# Substitutions in a minibinder against a Nocardia permease

The target is a permease from Nocardia, or possibly one domain of it.

Target sequence: MIDTDEFGELVLTIRSDTDSPQPTDVRIELRAPRMFDTYAIDFEVRAVHPFAHVELGVRTLGGDGLADFLDALAEDFHGWHGARTWHSIDREFMLSAEHHGYVHLRWGLARRYLHGSLLAREWLFETTTLHAAGESIRTLATDMRTFLSAAS

The binding site spans short stretches of strand and several loops, mixing aromatic and aliphatic side chains with charged groups and exposed backbone. The binder has 66 residues.

Starting binder sequence: GEVIGYIFDENDNPIAMITYDPEAGEMPKAIRVLISNKSGLSEEEMEEAAEKLAEAFAEAFAEAFQ

Here is the predicted structure of the unmutated complex.
């Protein structure tokens, strides 16, 4: 769902579908998309849960194909084996998708060290949202594309 | 970190980002190359390529400034 906050900044809010088998109060918020330069799109990500609040600035190379990734999940509504994965170019925002009837989206937020291996993590937070296959994921893909296209 | 350059494929699509972060340490460590997830490489292959490119980039800078 796309909306604006009290300062007029664009917000994409992601929640499990209300009729999912494991409804939760977790939400993922993407906020304030900006063009850093001609190629990079930056935005803020927040993971909000009753017991945790995590936020992180994310840099992408033109969105790193996140909307296309979600569209591809929607097209395979009948299922796939294993996990399909996506990450931002800075490796601080990640997504892993599995189809178990509902699509399970595991969102990852991570802080990397300033130097050394990009696979090493200072910390990692993961949370899962559940979405009906097909149209629910398609709507999310459309909303993601709108959010990233609004970067200025 | 500050973005100081990009690497492009043969179709002029950006496939990597070069960053500079002086808080990471002296010049070789201050440069990092981030490889696009569209490269087709595994995560380990992307890390190896990124490290080699960062070393090559840092070495070229050292030679140019001496």
């Amino acid at each position: 769902m796309i909306d604006t906050d009290e300062f007029g900044e664009l917000v994409l809010t992601i929640r499990s579908d209300t009729d999912s088998p494991q409804p939760t109060d977790v939400r993922i918020e993407l906020r304030a998309p900006r063009m850093f330069d001609t190629y990079a799109i930056d935005f803020e990500v927040r993971a909000v849960h009753p017991f945790a609040h995590v936020e992180l600035g994310v840099r992408t190379l033109g969105g790193d194909g996140l909307a296309d990734f979600l569209d591809a999940l929607a097209e395979d509504f009948h299922g796939w084996h294993g996990a399909r994965t996506w990450h931002s170019i800075d490796r601080e925002f990640m997504l892993s998708a599995e189809h178990h009837g509902y699509v399970h989206l595991r969102w990852g937020l991570a802080r990397r060290y300033l130097h050394g291996s990009l696979l090493a993590r200072e910390w990692l937070f993961e949370t899962t949202t559940l979405h009906a296959a097909g149209e629910s994921i398609r709507t999310l893909a459309t909303d993601m594309r709108t959010f990233l296209s609004a970067a200025s | 970190g500050e973005v100081i350059g990009y690497i492009f494929d043969e179709n002029d699509n950006p496939i990597a980002m070069i960053t500079y972060d002086p808080e990471a340490g002296e010049m070789p460590k201050a440069i990092r190359v981030l490889i696009s997830n569209k490269s087709g490489l595994s995560e380990e292959e992307m890390e190896e390529a990124a490290e080699k490119l960062a070393e090559a980039f840092a070495e070229a800078f050292a030679e140019a400034f001496q």

All structures and outcomes here come from comparing predicted complexes, and none is measured. Each candidate is built on and judged against the template, the best design so far, which at first is the starting binder. Target residues are labelled as such; all others belong to the binder.

## L to A at position 34, M to Y at position 46

L34, on the third strand, rests against target I89, D90 and L118. M46, on the helix, only grazes target H87 and R91. The model's output for this pair is impaired binding.

A34 reaches only target I89, while Y46 meets target R91 and L119. R32 also loses its hold on target Y113 and H115. Shortening the leucine probably costs more than the tyrosine adds, though the effects are not separated.

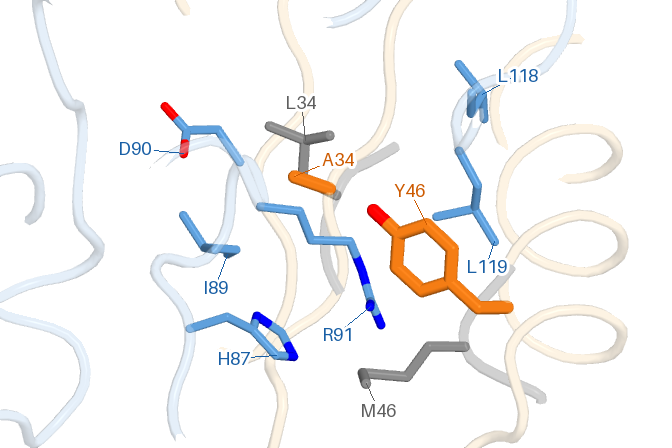
L to A at position 34 and M to Y at position 46, with old side chains gray, new ones orange, and target residues including I89, R91 and L118 blue. The close-ups each come from a single predicted structure, whose polar contacts are dashed; the text follows the consensus of the predictions, so the two can differ.

## P to F at position 14, R to M at position 32, L to Y at position 34

Loop residue P14 lies against target Y39 and L61. On the third strand, R32 hydrogen-bonds to the backbone of target Y113, H115 and G116, and L34 covers target I89. This candidate makes for a far worse predicted binder.

No reliable placement emerges. Methionine cannot replace arginine's hydrogen bonds, and the new rings may crowd the interface.

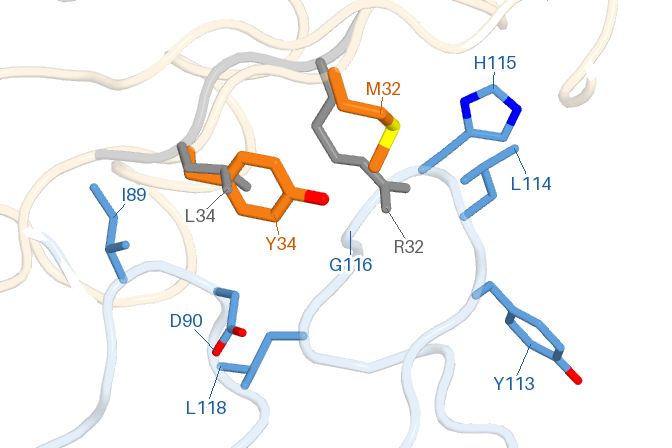
R to M at position 32 and L to Y at position 34, near target I89, Y113, H115 and G116.

## N to F at position 37, E to Q at position 43, E to D at position 44

Loop residue N37 hydrogen-bonds to the backbone of target D64 and H87. On the helix, E43 forms a salt bridge with target R91, while E44 has no lasting contact. Predicted binding goes down sharply.

The binder's position becomes uncertain. Losing the asparagine amide is a plausible cause, and neutralizing E43 may contribute.

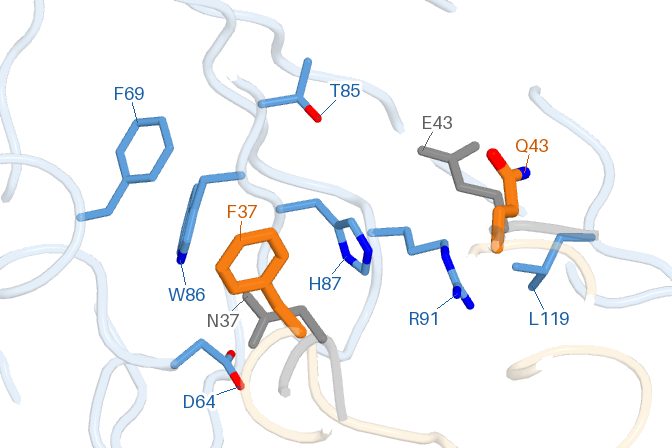
N to F at position 37 and E to Q at position 43, near target D64, H87 and R91.

## M to L at position 17, L to N at position 34, N to D at position 37

M17, on the second strand, contacts target R59 and I89. L34 shares target I89, and N37 bridges target D64 and H87. The prediction classifies this mutant as strongly affinity-reducing.

It has no dependable docking geometry. N34 puts a polar group by a nonpolar patch, and D37 cannot donate side-chain hydrogen bonds, so either could be responsible.

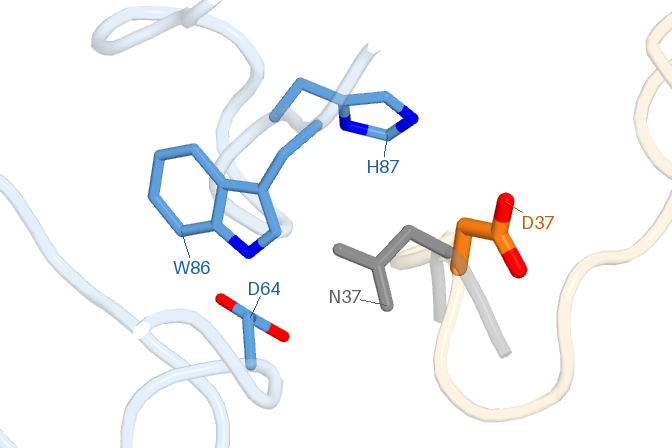
N to D at position 37, laid onto the template's pose beside target D64, W86 and H87.

## F to Y at position 8, E to M at position 43, E to T at position 47

F8, on the first strand, touches target Y39, and E43 pairs with target R91. Helix residue E47 hydrogen-bonds to target S117 and leans on target L119. Considered together, these substitutions greatly worsen modelled binding.

New contacts cannot be assigned. Threonine may be too short to reach the target loop, and methionine cannot form a salt bridge.

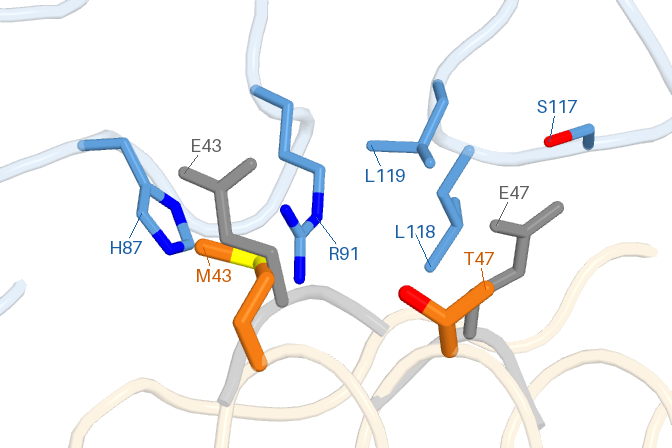
E to M at position 43 and E to T at position 47, near target R91, S117 and L119.

## I to Y at position 15, M to T at position 17

On the second strand, I15 skims target L61 and M17 lies against target R59 and I89. The model returns severely impaired binding.

The complex is left unresolved. Threonine probably lacks methionine's reach, while tyrosine may not fit at position 15.

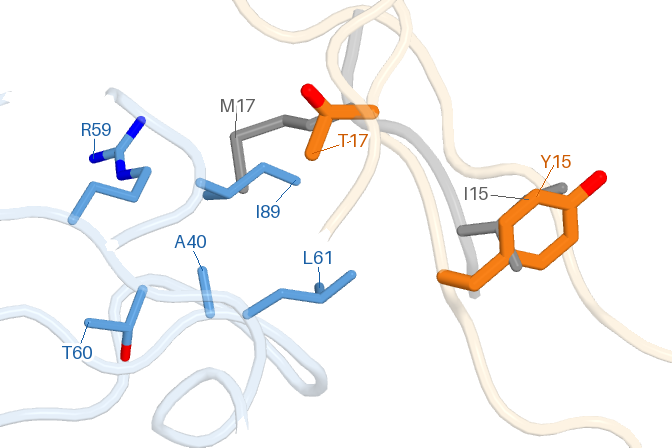
I to Y at position 15 and M to T at position 17, near target R59, L61 and I89.

## R to Y at position 32, N to S at position 37

Both original side chains hydrogen-bond to target backbone, R32 around target H115 and N37 at target D64 and H87. The pair makes for a much worse binder in the prediction.

No trustworthy pose results. Both replacements can form hydrogen bonds, but a lone hydroxyl is unlikely to bridge several backbone groups in the same way.

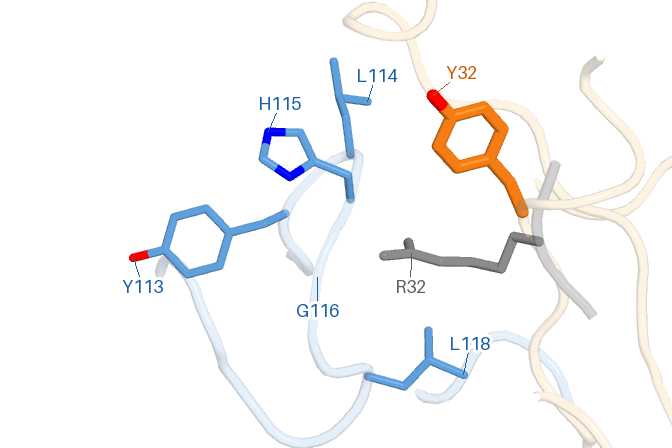
R to Y at position 32, laid onto the template's pose beside target Y113, H115 and G116.

## P to V at position 14, M to R at position 17, M to P at position 27

P14 contacts target Y39 and L61, M17 contacts target R59 and I89, and loop residue M27 has no stable partner. Computed binding falls steeply.

The model cannot place the binder with confidence. R17 may be repelled by target R59, and removing one proline while adding another could reshape the loops.

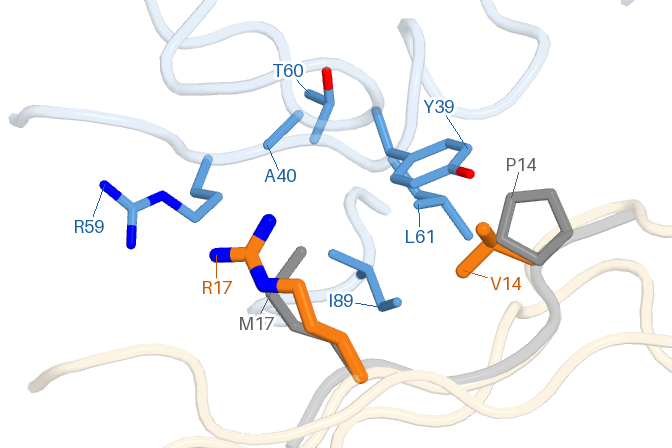
P to V at position 14 and M to R at position 17, laid onto the template's pose near target Y39, R59 and I89.

## Y to W at position 6, I to W at position 15, E to Q at position 47

Y6, on the first strand, hydrogen-bonds to target D37 and nestles against target Y39 and L61. I15 brushes target L61, and E47 bonds to target S117. This mutant is classed as heavily affinity-reducing in the model.

Its bound arrangement is unclear. Two tryptophans may overfill the space around target L61, and the tyrosine hydroxyl is gone.

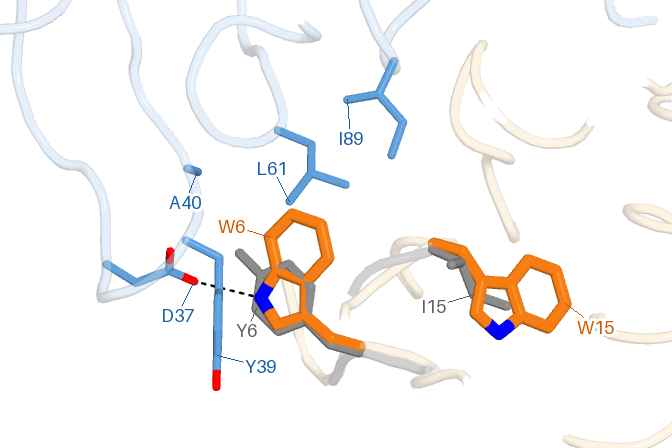
Y to W at position 6 and I to W at position 15, near target D37, Y39 and L61.

## Y to F at position 6, R to S at position 32, I to H at position 35

Y6 bonds to target D37, R32 holds the backbone around target H115, and I35, on the third strand, lightly touches target I89. Taken together, the substitutions are expected to worsen binding greatly.

No convincing complex forms. F6 lacks the hydroxyl and S32 lacks arginine's length, so separate polar anchors probably fail at once.

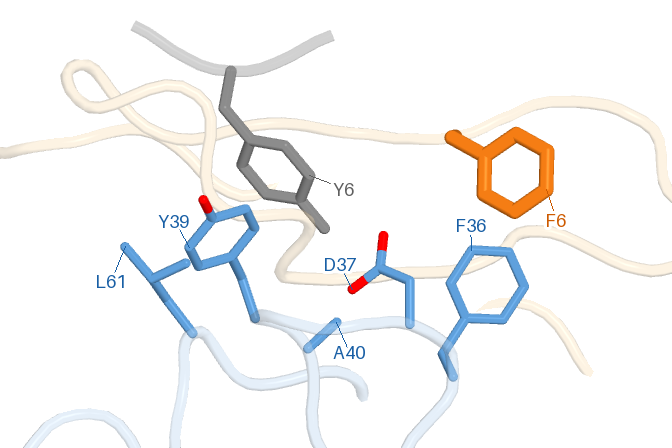
Y to F at position 6, laid onto the template's pose beside target D37, Y39 and L61.

## R to L at position 32, E to Q at position 47

R32 and E47 engage the same target loop, through its backbone and target S117 respectively. The modelled result is greatly impaired binding.

The pose is uncertain. Leucine's side chain cannot hydrogen-bond, making it the likelier culprit, although the lost charge at position 47 may also matter.

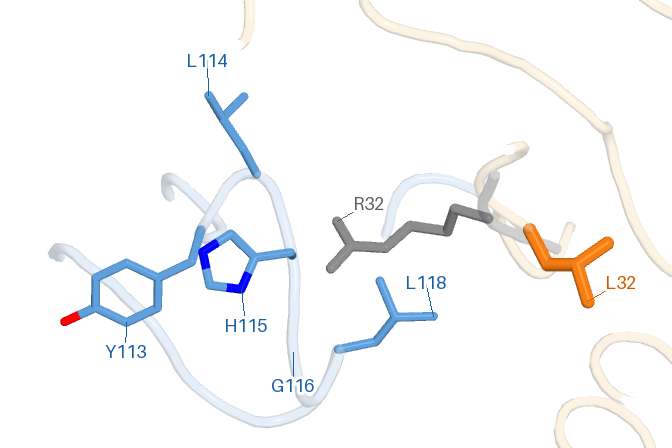
R to L at position 32, laid onto the template's pose beside target Y113, H115 and G116.

## L to A at position 34, E to N at position 47

L34 sits against target I89, D90 and L118, while E47 reaches target S117 and L119. Shortening both makes for a far poorer predicted binder.

There is no reliable geometry to inspect. Both side chains may now fall short of the loop carrying target L118.

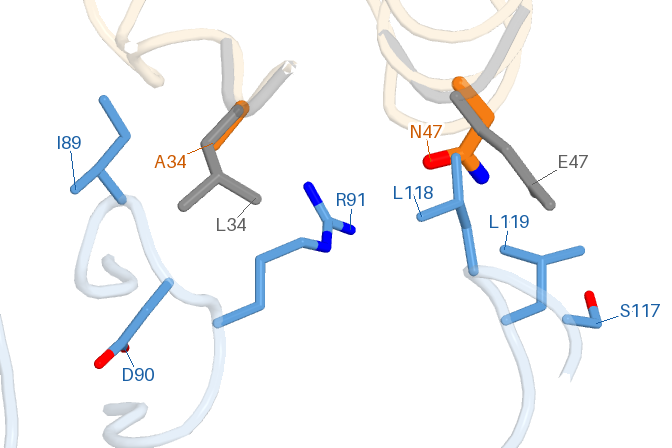
L to A at position 34 and E to N at position 47, near target I89, S117 and L118.

## I to V at position 35, E to F at position 51

I35 has only marginal contact with target I89, and helix residue E51 has no persistent contact. Predicted binding goes down.

Neither replacement gains a partner. R32, however, trades its backbone hydrogen bonds at target H115 and G116 for one at target L114, and stops resting on target H115. The effect may be indirect, since contacts at the substituted positions do not explain it.

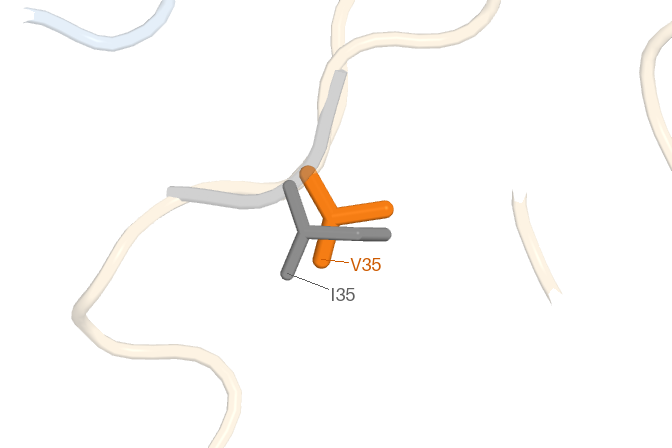
I to V at position 35, with no target residue close enough to be drawn.

## Y to I at position 6, K to S at position 38

Y6 engages target D37, Y39 and L61, while loop residue K38 just reaches target D64 and G65. The computed classification is strongly affinity-reducing.

The binder finds no definite placement. Isoleucine offers neither ring nor hydroxyl, which probably matters more than trimming the peripheral lysine.

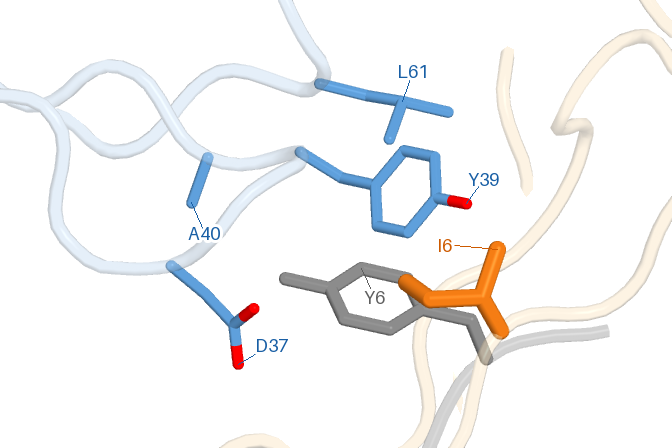
Y to I at position 6, near target D37, Y39 and L61.

## I to V at position 4, M to Y at position 46

I4, on the first strand, makes no consistent target contact, and M46 grazes target H87 and R91. Considered as a pair, these substitutions improve predicted binding, and both enter the template.

Y46 lies against target R91 and L118. The gain comes despite losing the E43 salt bridge, the L34 contact with target L118, and the R32 hydrogen bond to target H115. A broad ring suits arginine and leucine neighbours, so Y46 is the likely contributor, though V4 is not tested alone. This also points toward A34 as the liability in the first candidate.

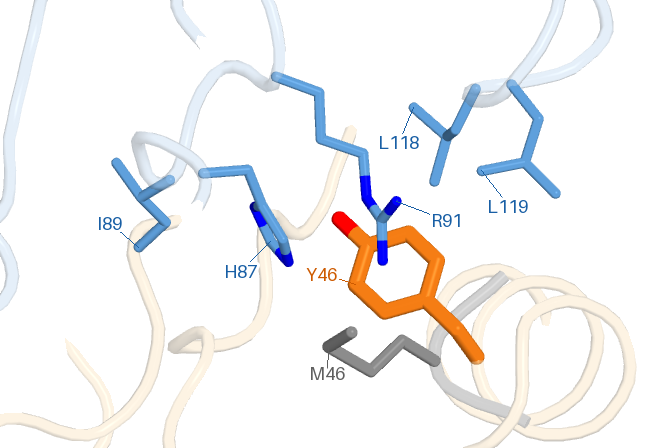
M to Y at position 46, near target R91, L118 and L119.

## V to I at position 3, I to L at position 7, A to D at position 30

In the new template, first-strand residue V3 contacts target F36 and R59. I7 on that strand and A30 in a loop have no steady target partners. The model reports improved binding, and all three substitutions are carried forward.

I3 keeps the same neighbours, and R32 gains a hydrogen bond to the backbone of target S117. Isoleucine may fill the space better, but L7 or D30 could also help by adjusting the fold.

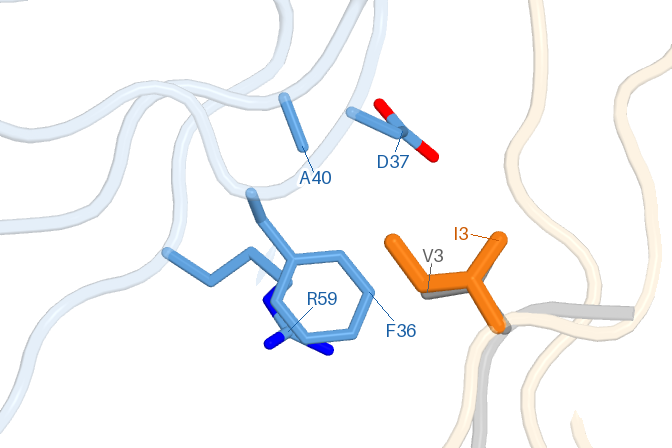
V to I at position 3, near target F36 and R59.

## P to A at position 14, L to A at position 34, E to D at position 47

P14 touches target Y39 and L61, and L34 touches target I89 and D90. E47 now hydrogen-bonds to both target S117 and the backbone of target L118. This candidate makes for a far worse modelled binder, so the template stands.

A14 keeps its partners, but A34 loses target D90. D47 retains target S117 while losing the bond to target L118, and R32 releases the backbone of target S117. Insufficient reach at positions 34 and 47 is a plausible explanation.

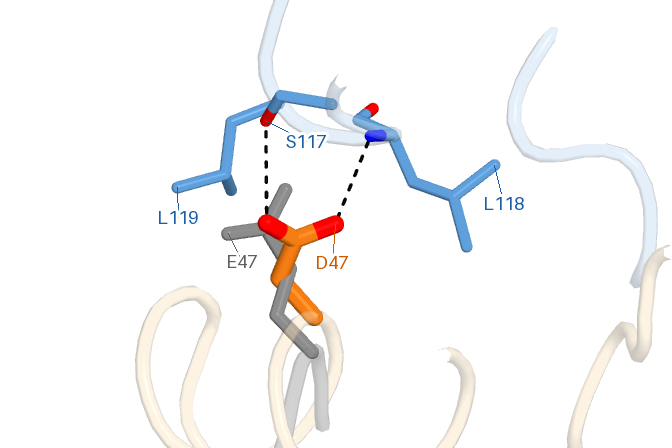
E to D at position 47, near target S117, L118 and L119.

## The resulting design

The best design carries I to V at position 4, M to Y at position 46, V to I at position 3, I to L at position 7, and A to D at position 30. It is predicted to bind far better than the start, with a confidently modelled interface.

Final binder sequence: GEIVGYLFDENDNPIAMITYDPEAGEMPKDIRVLISNKSGLSEEEYEEAAEKLAEAFAEAFAEAFQ

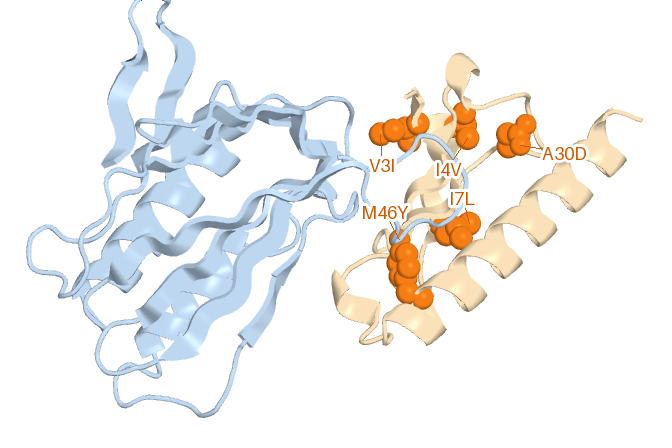
The whole final complex, with the target pale blue, the binder pale orange, and side chains that differ from the start as orange spheres.

## What this target wants

The predictions favor nonpolar coverage from the binder's strands and adjoining loop. I3 meets target F36 and R59, while Y6, F8 and P14 gather around target Y39. M17 and L34 supply substantial hydrophobic side chains at target I89. On the helix, an aromatic Y46 against target R91 and L118 appears useful, whereas the E43 salt bridge is dispensable in that setting.

They also favor polar groups with the reach to meet their partners: the Y6 hydroxyl for target D37, the N37 amide for the backbone of target D64 and H87, R32 for the backbone of target Y113, G116 and S117, and full-length E47 for target S117 and L118.

Candidates that replace these polar anchors, substitute M17 or L34, or add large rings at positions 14 and 15 all fare worse in the model. Because every candidate combines substitutions, individual roles remain inferences. Overall, the predictions favor keeping the anchors and adding modest bulk at positions 3 and 46.